# Fitting a nanobody to an acidic helix and a strand edge

How does a binder grip a surface where carboxylates lie beside nonpolar side chains and an exposed stretch of backbone? Each polar group that it covers gives up water and needs a partner in return. This is the problem posed by our target, a protein encoded in hypervariable junctions of pilus gene clusters, from Bacillota.

Target sequence: MSNLLEYKGYFGTVEFSANDKVLFGKVIGLNSLISFEGESIESLQKDFEAAVDDYLDLCAEKDLEPEKVYRGSFNVRVTPELHKNLVLYSASHSQTLNATVEEAIKHYILHNL

Starting nanobody (VHH): EVQLVESGGGVVQPGGSLRLSCAASGFDFSYSIMYWYRQAAGIERELIASIKRGGDASYVDSVKGRFTISRDNSENTMYLQMNSLRAEDTGLYYCASKERIVPDPRPRQTYWGQGTLVTVSS

This is the structural model for those sequences.
């Protein structure tokens, strides 16, 4: 599956420093830096959860909206033929290109679960 | 301006006690990990204790059971209670702060105090 920790919708990396003999990581997908560390997987998980909770508390204290890992926007590159077919399908079904792509992705994910 | 100001150092007999303080200003003390370091003459600066926002503390073996780190987030102050002091504890004691949450795209900052001298001698 993945080598990521998950807590409250945030994901953290798991890395090892041989020089410091410590596990460490950071939350991915954000502009903010949120880091954590531990001497074991258990302590790393606990520190990750504490770091996420601290981030949320800091945001609340300063009236900042926490960053979302998934904003629903990303860039992809497809073949020109597929792009054409997506445009034609969208137009023939009176929907946006984005709606067509979202439905296609949703259908694919449900089929492969 | 970021400031970390240590106080409480002094001369004490072996077996005695001192309480160090580190008053912080100019940064988010509550969301920082706080550290005590010490430096004896001719030796590299060594980390001796750390404390996280919630009070979870860590110590090097040489001070476990004798030193207690604590923090008061409402007063932006960290403390080091040093008991059963030994000649080997003599040195310059520094507080330090390391940001672990940086909510905008700027470099993480580490801040240092100027140090307070502890001398353990008979």
């Amino acid at each position: 599956m993945s080598n990521l920790l998950e807590y409250k919708g945030y994901f953290g990396t798991v890395e090892f420093s041989a020089n410091d003999k410590v596990l460490f990581g950071k939350v991915i997908g954000l502009n903010s830096l949120i880091s954590f560390e531990g001497e074991s997987i258990e302590s790393l998980q606990k520190d990750f959860e504490a770091a996420v909770d601290d981030y949320l508390d800091l945001c609340a204290e300063k009236d900042l909206e926490p960053e979302k890992v998934y904003r629903g926007s990303f860039n992809v590159r497809v073949t020109p033929e597929l792009h054409k077919n997506l445009v034609l399908y969208s137009a023939s079904h009176s929907q946006t290109l984005n709606a067509t792509v979202e439905e296609a992705i949703k259908h694919y994910i449900l089929h492969n679960l | 301006e970021v400031q970390l100001v240590e106080s409480g150092g002094g001369v004490v007999q072996p077996g005695g006690s001192l309480r160090l303080s580190c008053a912080a200003s100019g940064f988010d003390f509550s969301y920082s990990i706080m550290y005590w370091y010490r430096q004896a003459a001719g030796i590299e600066r060594e980390l001796i204790a750390s404390i996280k926002r919630g009070g979870d503390a860590s110590y090097v073996d040489s001070v476990k059971g004798r030193f207690t780190i604590s923090r008061d987030n409402s007063e932006n102050t960290m403390y080091l209670q040093m008991n059963s002091l030994r000649a080997e504890d003599t040195g310059l004691y520094y507080c330090a702060s390391k940001e672990r949450i940086v909510p905008d795209p700027r470099p993480r900052q580490t801040y240092w105090g100027q140090g307070t001298l502890v001398t353990v001698s008979s």

Residues are numbered sequentially along each chain, without an antibody numbering scheme. The nanobody's three binding loops, CDR1, CDR2 and CDR3, face a target helix that includes Asp47 through Lys62, and a loop and strand around target Ser32 through Glu37. All structures and binding effects here are computed, not measured, and may be mistaken.

## CDR1 against the helix

Trial 1 makes the edit Tyr31→Asp. The binder's tyrosine lies against target Asp54, Asp57, Leu58 and Glu61, with hydrogen bonds to Glu61 and to the backbone of Asp57 and Leu58. The variant is predicted to bind far less strongly than the starting design, which remains the best design so far. It cannot be placed reliably on the target. Aspartate probably fails because it removes a broad packing surface and brings negative charge among carboxylates.

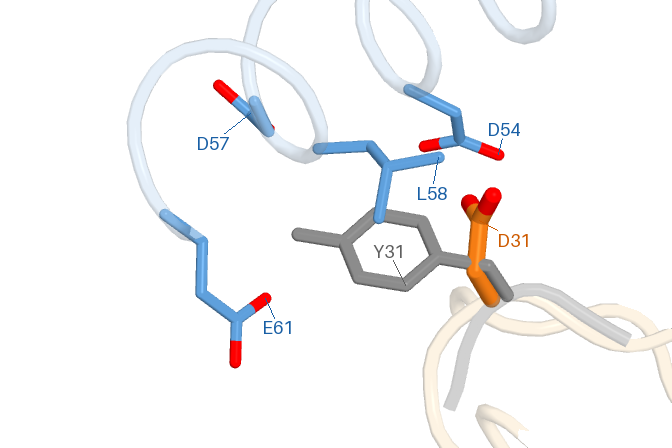
Tyr31→Asp is overlaid on the earlier design's pose, with the old side chain gray, the new one orange, and target Asp54, Asp57, Leu58 and Glu61 blue. Only one of the repeated predictions is pictured each time, with dashes for its possible hydrogen bonds; the discussion ignores those that don't recur across predictions.

Trial 2 replaces the same helix-facing ring through Tyr31→Arg. Judged against the best design so far, this confers about the same predicted binding, and tyrosine stays. Arginine rests on target Leu58 and forms a salt bridge with Glu61. Elsewhere, binder Ile33 and Lys52 meet target Glu37 and binder Ser58 hydrogen-bonds to target Glu39, while binder Asp28 loses its salt bridge to target Lys62. A long, positive side chain seems able to trade ring packing for charge pairing.

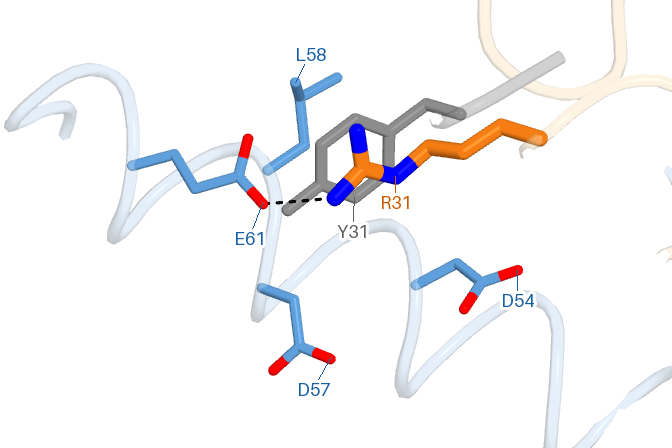
Tyr31→Arg is shown with target Asp54, Asp57, Leu58 and Glu61.

## CDR2 and CDR3 around target Asp47 and Asp54

Trial 3 tests Arg53→Lys in CDR2, where the arginine forms a salt bridge with target Asp54. The modelled interaction keeps roughly the strength of the best design so far, and the edit is not carried forward. Lysine makes the same bridge, which suggests that the positive charge matters more than the shape of the group carrying it.

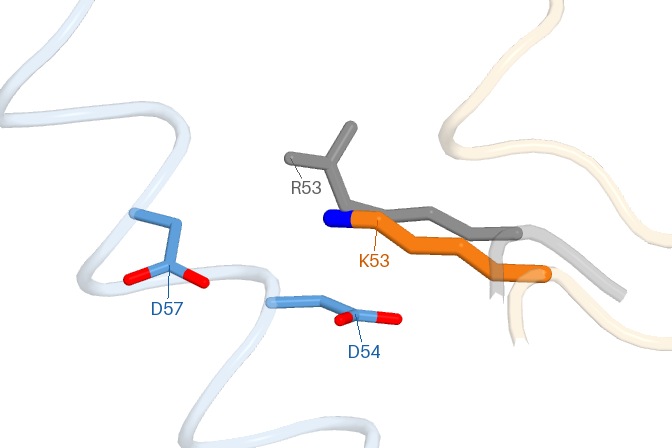
Arg53→Lys is shown with target Asp54 and Asp57.

Trial 4 changes that partner of target Asp54 by Arg53→Tyr. Introducing it decreases the binder's predicted affinity, so arginine stays. No dependable bound structure emerges, but a likely explanation is that a neutral phenol cannot supply the charge pairing that arginine and lysine both offer.

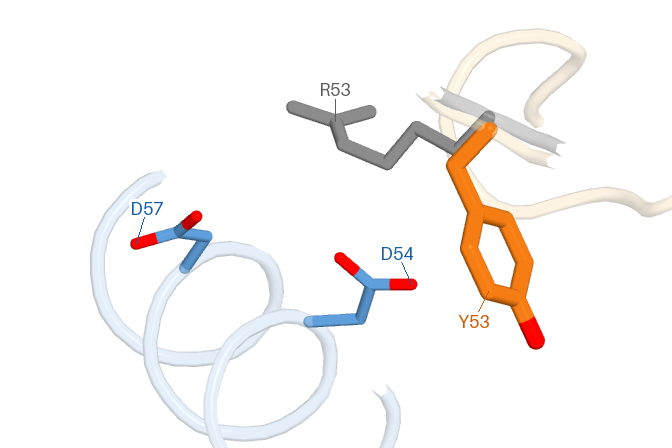
Arg53→Tyr is overlaid on the earlier design's pose beside target Asp54 and Asp57.

Trial 5 makes Ile101→Glu in CDR3, where the isoleucine nestles against target Asp54 and Tyr55. The variant is expected to bind less strongly than the best design so far and is set aside. Its position on the target is uncertain. Glutamate would presumably have to shed water in a partly nonpolar space, next to a carboxylate that repels it.

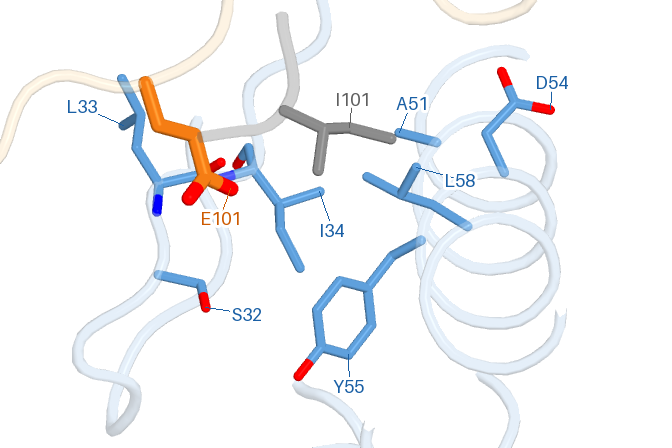
Ile101→Glu is overlaid on the earlier design's pose among target residues including Ala51, Asp54, Tyr55 and Leu58.

Trial 6 returns to CDR2 with Lys52→Glu, at a lysine that forms a salt bridge with target Asp47. Against the best design so far, the edit confers greatly diminished predicted binding and is dropped. The variant has no trustworthy bound arrangement. Reversing the charge probably turns attraction into repulsion, with target Glu37 also nearby.

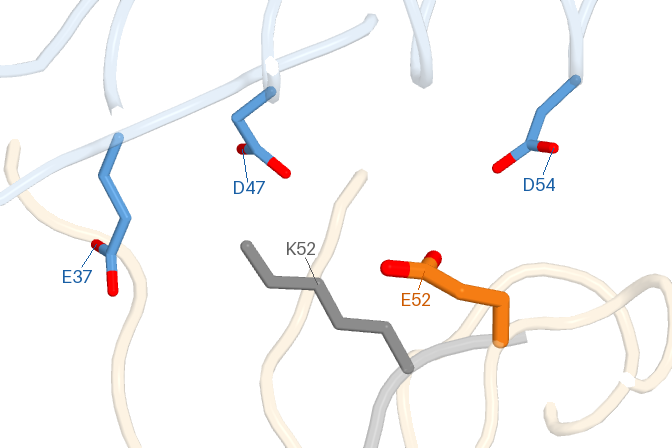
Lys52→Glu is shown with target Glu37, Asp47 and Asp54.

## The helix near target Leu58 and Lys62

Trial 7 tests Asp28→Gln in CDR1, where the aspartate pairs with target Lys62. The computed interaction is about as strong as that of the best design so far, which keeps its aspartate. Glutamine only grazes target Leu58 and Lys62, while binder Tyr35 gains a hydrogen bond to target Glu37. The salt bridge may be worth little, as is common for ion pairs exposed to water, or the new bond may offset its loss.

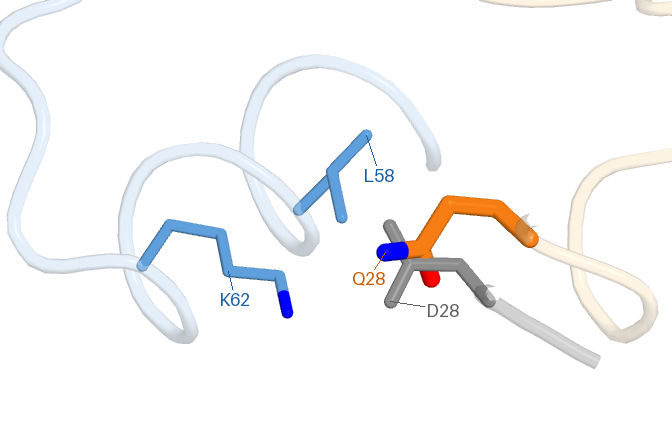
Asp28→Gln is shown with target Leu58 and Lys62.

Trial 8 makes Pro103→Leu in CDR3. The proline touches target Leu58, and its backbone hydrogen-bonds to target Ser32. Introducing leucine increases predicted affinity, and this variant becomes the best design so far. Leucine keeps the backbone bond and spreads across target Tyr55, Leu58 and Lys62, while binder Arg100 gains a hydrogen bond to the backbone of target Asp47. The longer, branched side chain probably covers nonpolar surface that proline cannot reach.

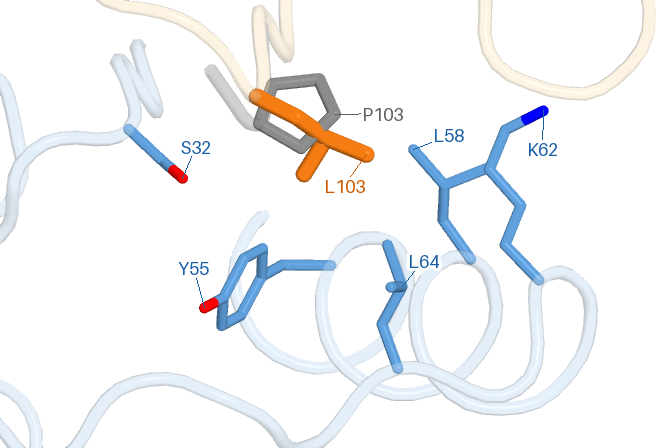
Pro103→Leu is shown with target Ser32, Tyr55, Leu58, Lys62 and Leu64.

## The strand edge and its surroundings

Trial 9 tests Arg108→Ala in CDR3. The arginine leans on target Leu33 and hydrogen-bonds to target Ser35. The variant is predicted to bind more strongly than the best design so far, so Ala108 is carried forward with Leu103. Alanine scarcely reaches target Leu33, and binder Arg100 loses its recent bond to the backbone of target Asp47. These contacts do not explain the gain. Possibly, ordering and desolvating the long arginine costs more than its contacts repay.

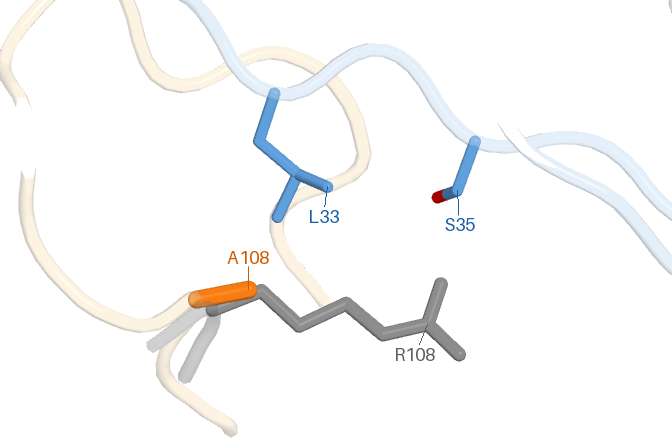
Arg108→Ala is shown with target Leu33 and Ser35.

Trial 10 makes Gln109→Glu at a CDR3 residue with no lasting target contact. Judged against the best design so far, the edit confers essentially no change in predicted binding and is not kept. Glutamate also stays clear of the target, so its charge is probably too distant to matter.

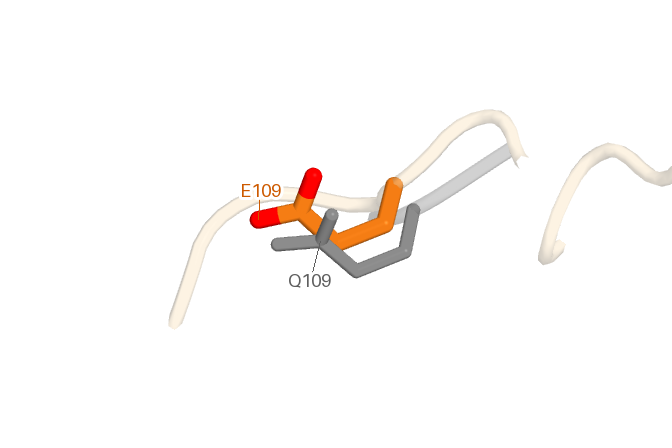
Gln109→Glu is shown with no target residue close enough to draw.

Trial 11 tests Leu103→Asp. The binder's leucine covers target Tyr55, Leu58 and Lys62, and its backbone bonds to target Ser32. The modelled interaction loses a great deal of strength against the best design so far, and leucine stays. No reliable placement is found for the variant. A short, charged side chain is likely a poor match for the nonpolar surface that leucine covers.

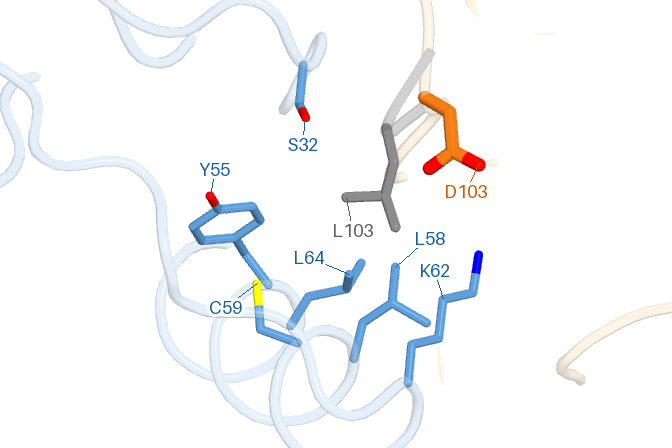
Leu103→Asp is shown with target residues including Ser32, Tyr55, Leu58 and Lys62.

Trial 12 makes Ser58→Gly in CDR2, where the serine just brushes target Glu39. Introducing glycine leaves predicted affinity about unchanged, and serine is retained. Glycine makes no persistent contact, which fits a position at the rim that contributes little either way.

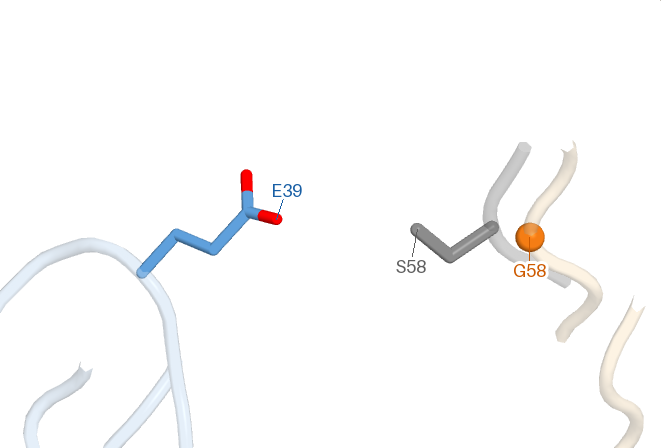
Ser58→Gly is shown with target Glu39.

Trial 13 tests Leu103→Tyr, again replacing the side chain that lies over target Tyr55, Leu58 and Lys62. The variant is expected to bind far less strongly than the best design so far and is discarded. Tyrosine preserves the backbone bond to target Ser32, but settles against target Leu64 in place of leucine's partners. The rigid ring probably does not fit where leucine does, so added bulk helps only if its shape suits the site.

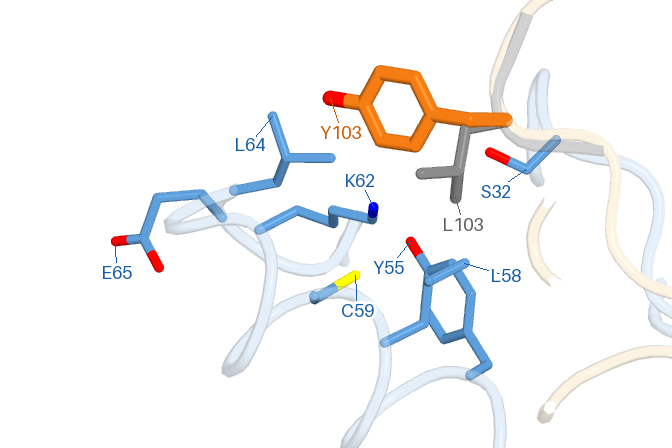
Leu103→Tyr is shown with target residues including Ser32, Tyr55, Leu58, Lys62 and Leu64.

Trial 14 makes Asp104→Gly in CDR3, where the aspartate has only a glancing contact with target Asn31. Judged against the best design so far, the edit confers improved predicted binding, and Gly104 joins Leu103 and Ala108. The glycine backbone takes over the hydrogen bond to target Ser32 from binder Leu103. Packing is lost between binder Leu103 and target Lys62, and between binder Ile101 and target Leu58. Glycine allows backbone angles that other residues resist and may let the loop sit with less strain. Removing a negative charge near an acidic target could also help.

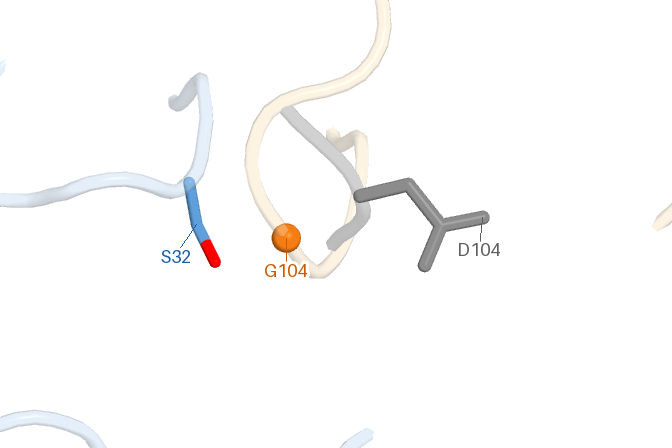
Asp104→Gly is shown with target Ser32.

## The acidic face of the helix

Trial 15 tests Tyr31→Asn. In the current design, this tyrosine still lies along target Asp54, Asp57, Leu58 and Glu61 and hydrogen-bonds to Glu61. The computed interaction loses strength against the best design so far, so tyrosine stays. Asparagine hardly reaches target Asp54 and Leu58. Binder Ile33 and Lys52 gain contact with target Glu37, but binder Asp28 loses its bridge to target Lys62. Taken with the aspartate and arginine variants, this suggests that the position needs a side chain large enough to lie along the helix.

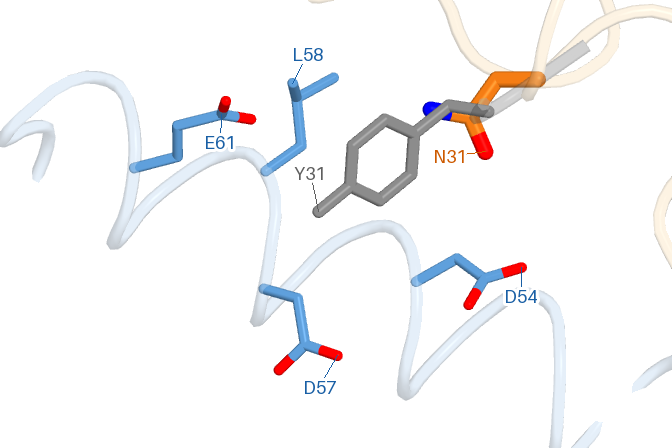
Tyr31→Asn is shown with target Asp54, Asp57, Leu58 and Glu61.

Trial 16 applies Arg53→Tyr to the design with the edited CDR3, in which the arginine still pairs with target Asp54. Introducing it sharply decreases predicted affinity, and arginine is kept. Tyrosine only skims target Asp54. Binder Asp28 loses target Lys62 and sits near the like charge of target Glu61, and binder Tyr31 loses its packing with target Asp57, although binder Lys52 gains contact with target Glu37. The salt bridge from binder position 53 may therefore also help to hold CDR1 in place.

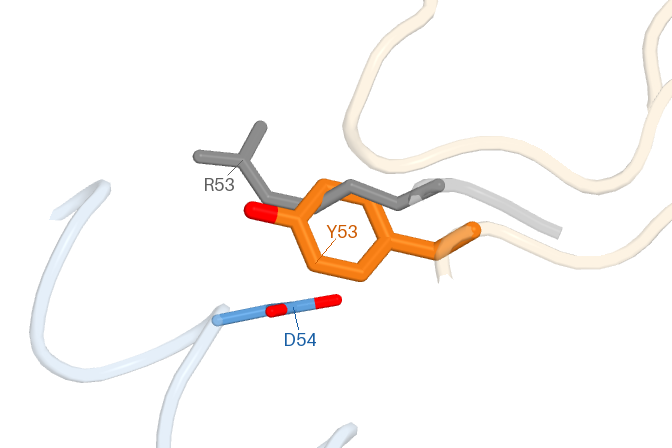
Arg53→Tyr is shown with target Asp54.

## Backbone pairing at target Leu33

Trial 17 makes Val102→Ile in CDR3. The valine rests against target Leu33, and their backbones share a hydrogen bond. The variant is predicted to bind less strongly than the best design so far, so valine stays. Isoleucine keeps both interactions, and binder Arg100 gains packing against target Ser35. The contacts leave the loss unexplained, though the extra carbon may crowd a close fit.

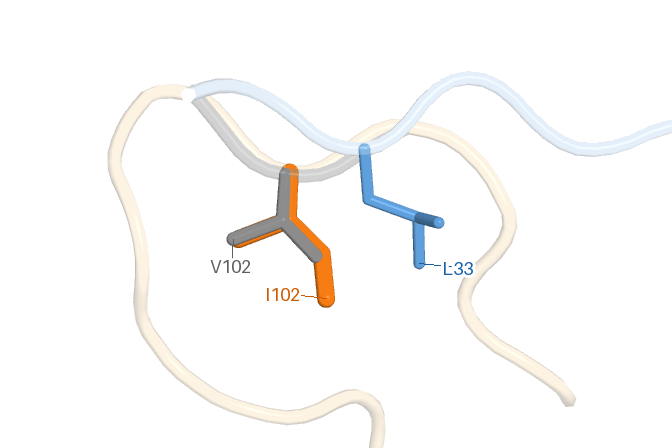
Val102→Ile is shown with target Leu33.

## The interface as a whole

The best design overall carries Pro103→Leu, Asp104→Gly and Arg108→Ala. It is predicted to bind far more strongly than the start, with moderate confidence in the modelled interface.

Final sequence: EVQLVESGGGVVQPGGSLRLSCAASGFDFSYSIMYWYRQAAGIERELIASIKRGGDASYVDSVKGRFTISRDNSENTMYLQMNSLRAEDTGLYYCASKERIVLGPRPAQTYWGQGTLVTVSS

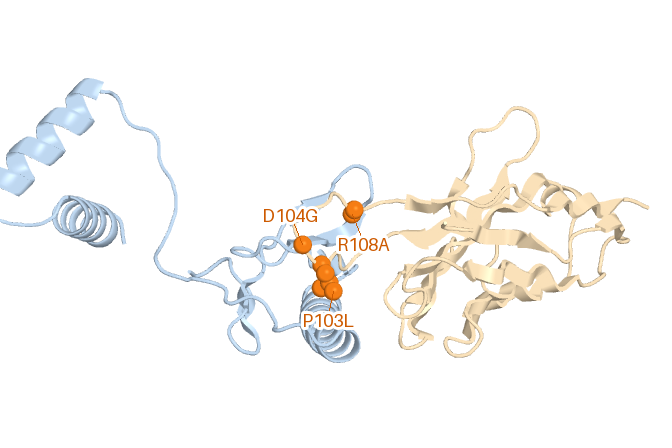
The whole final complex shows the target in pale blue and the binder in pale orange, with side chains that differ from the start as orange spheres.

The predictions favor positive charge facing target Asp47 and Asp54. Binder Lys52 and either arginine or lysine at position 53 supply it, as does the unedited Arg100. At binder position 31, they favor tyrosine or arginine, each able to reach target Leu58 and Glu61.

In CDR3, the favored design pairs the backbones of binder Arg100 and Val102 with target Ser35 and Leu33, and sets the nonpolar Ile101 and Leu103 against the helix around target Tyr55. Small residues are preferred nearby, with glycine at binder position 104 and alanine at 108. Binder positions 28, 58 and 109 tolerate the one substitution tried at each.

The predictions argue against acidic side chains at binder positions 31, 52, 101 and 103, a short side chain at 31, and loss of the positive charge at 53. They also favor restraint in size where CDR3 meets the target, with valine over isoleucine at 102 and leucine over tyrosine at 103.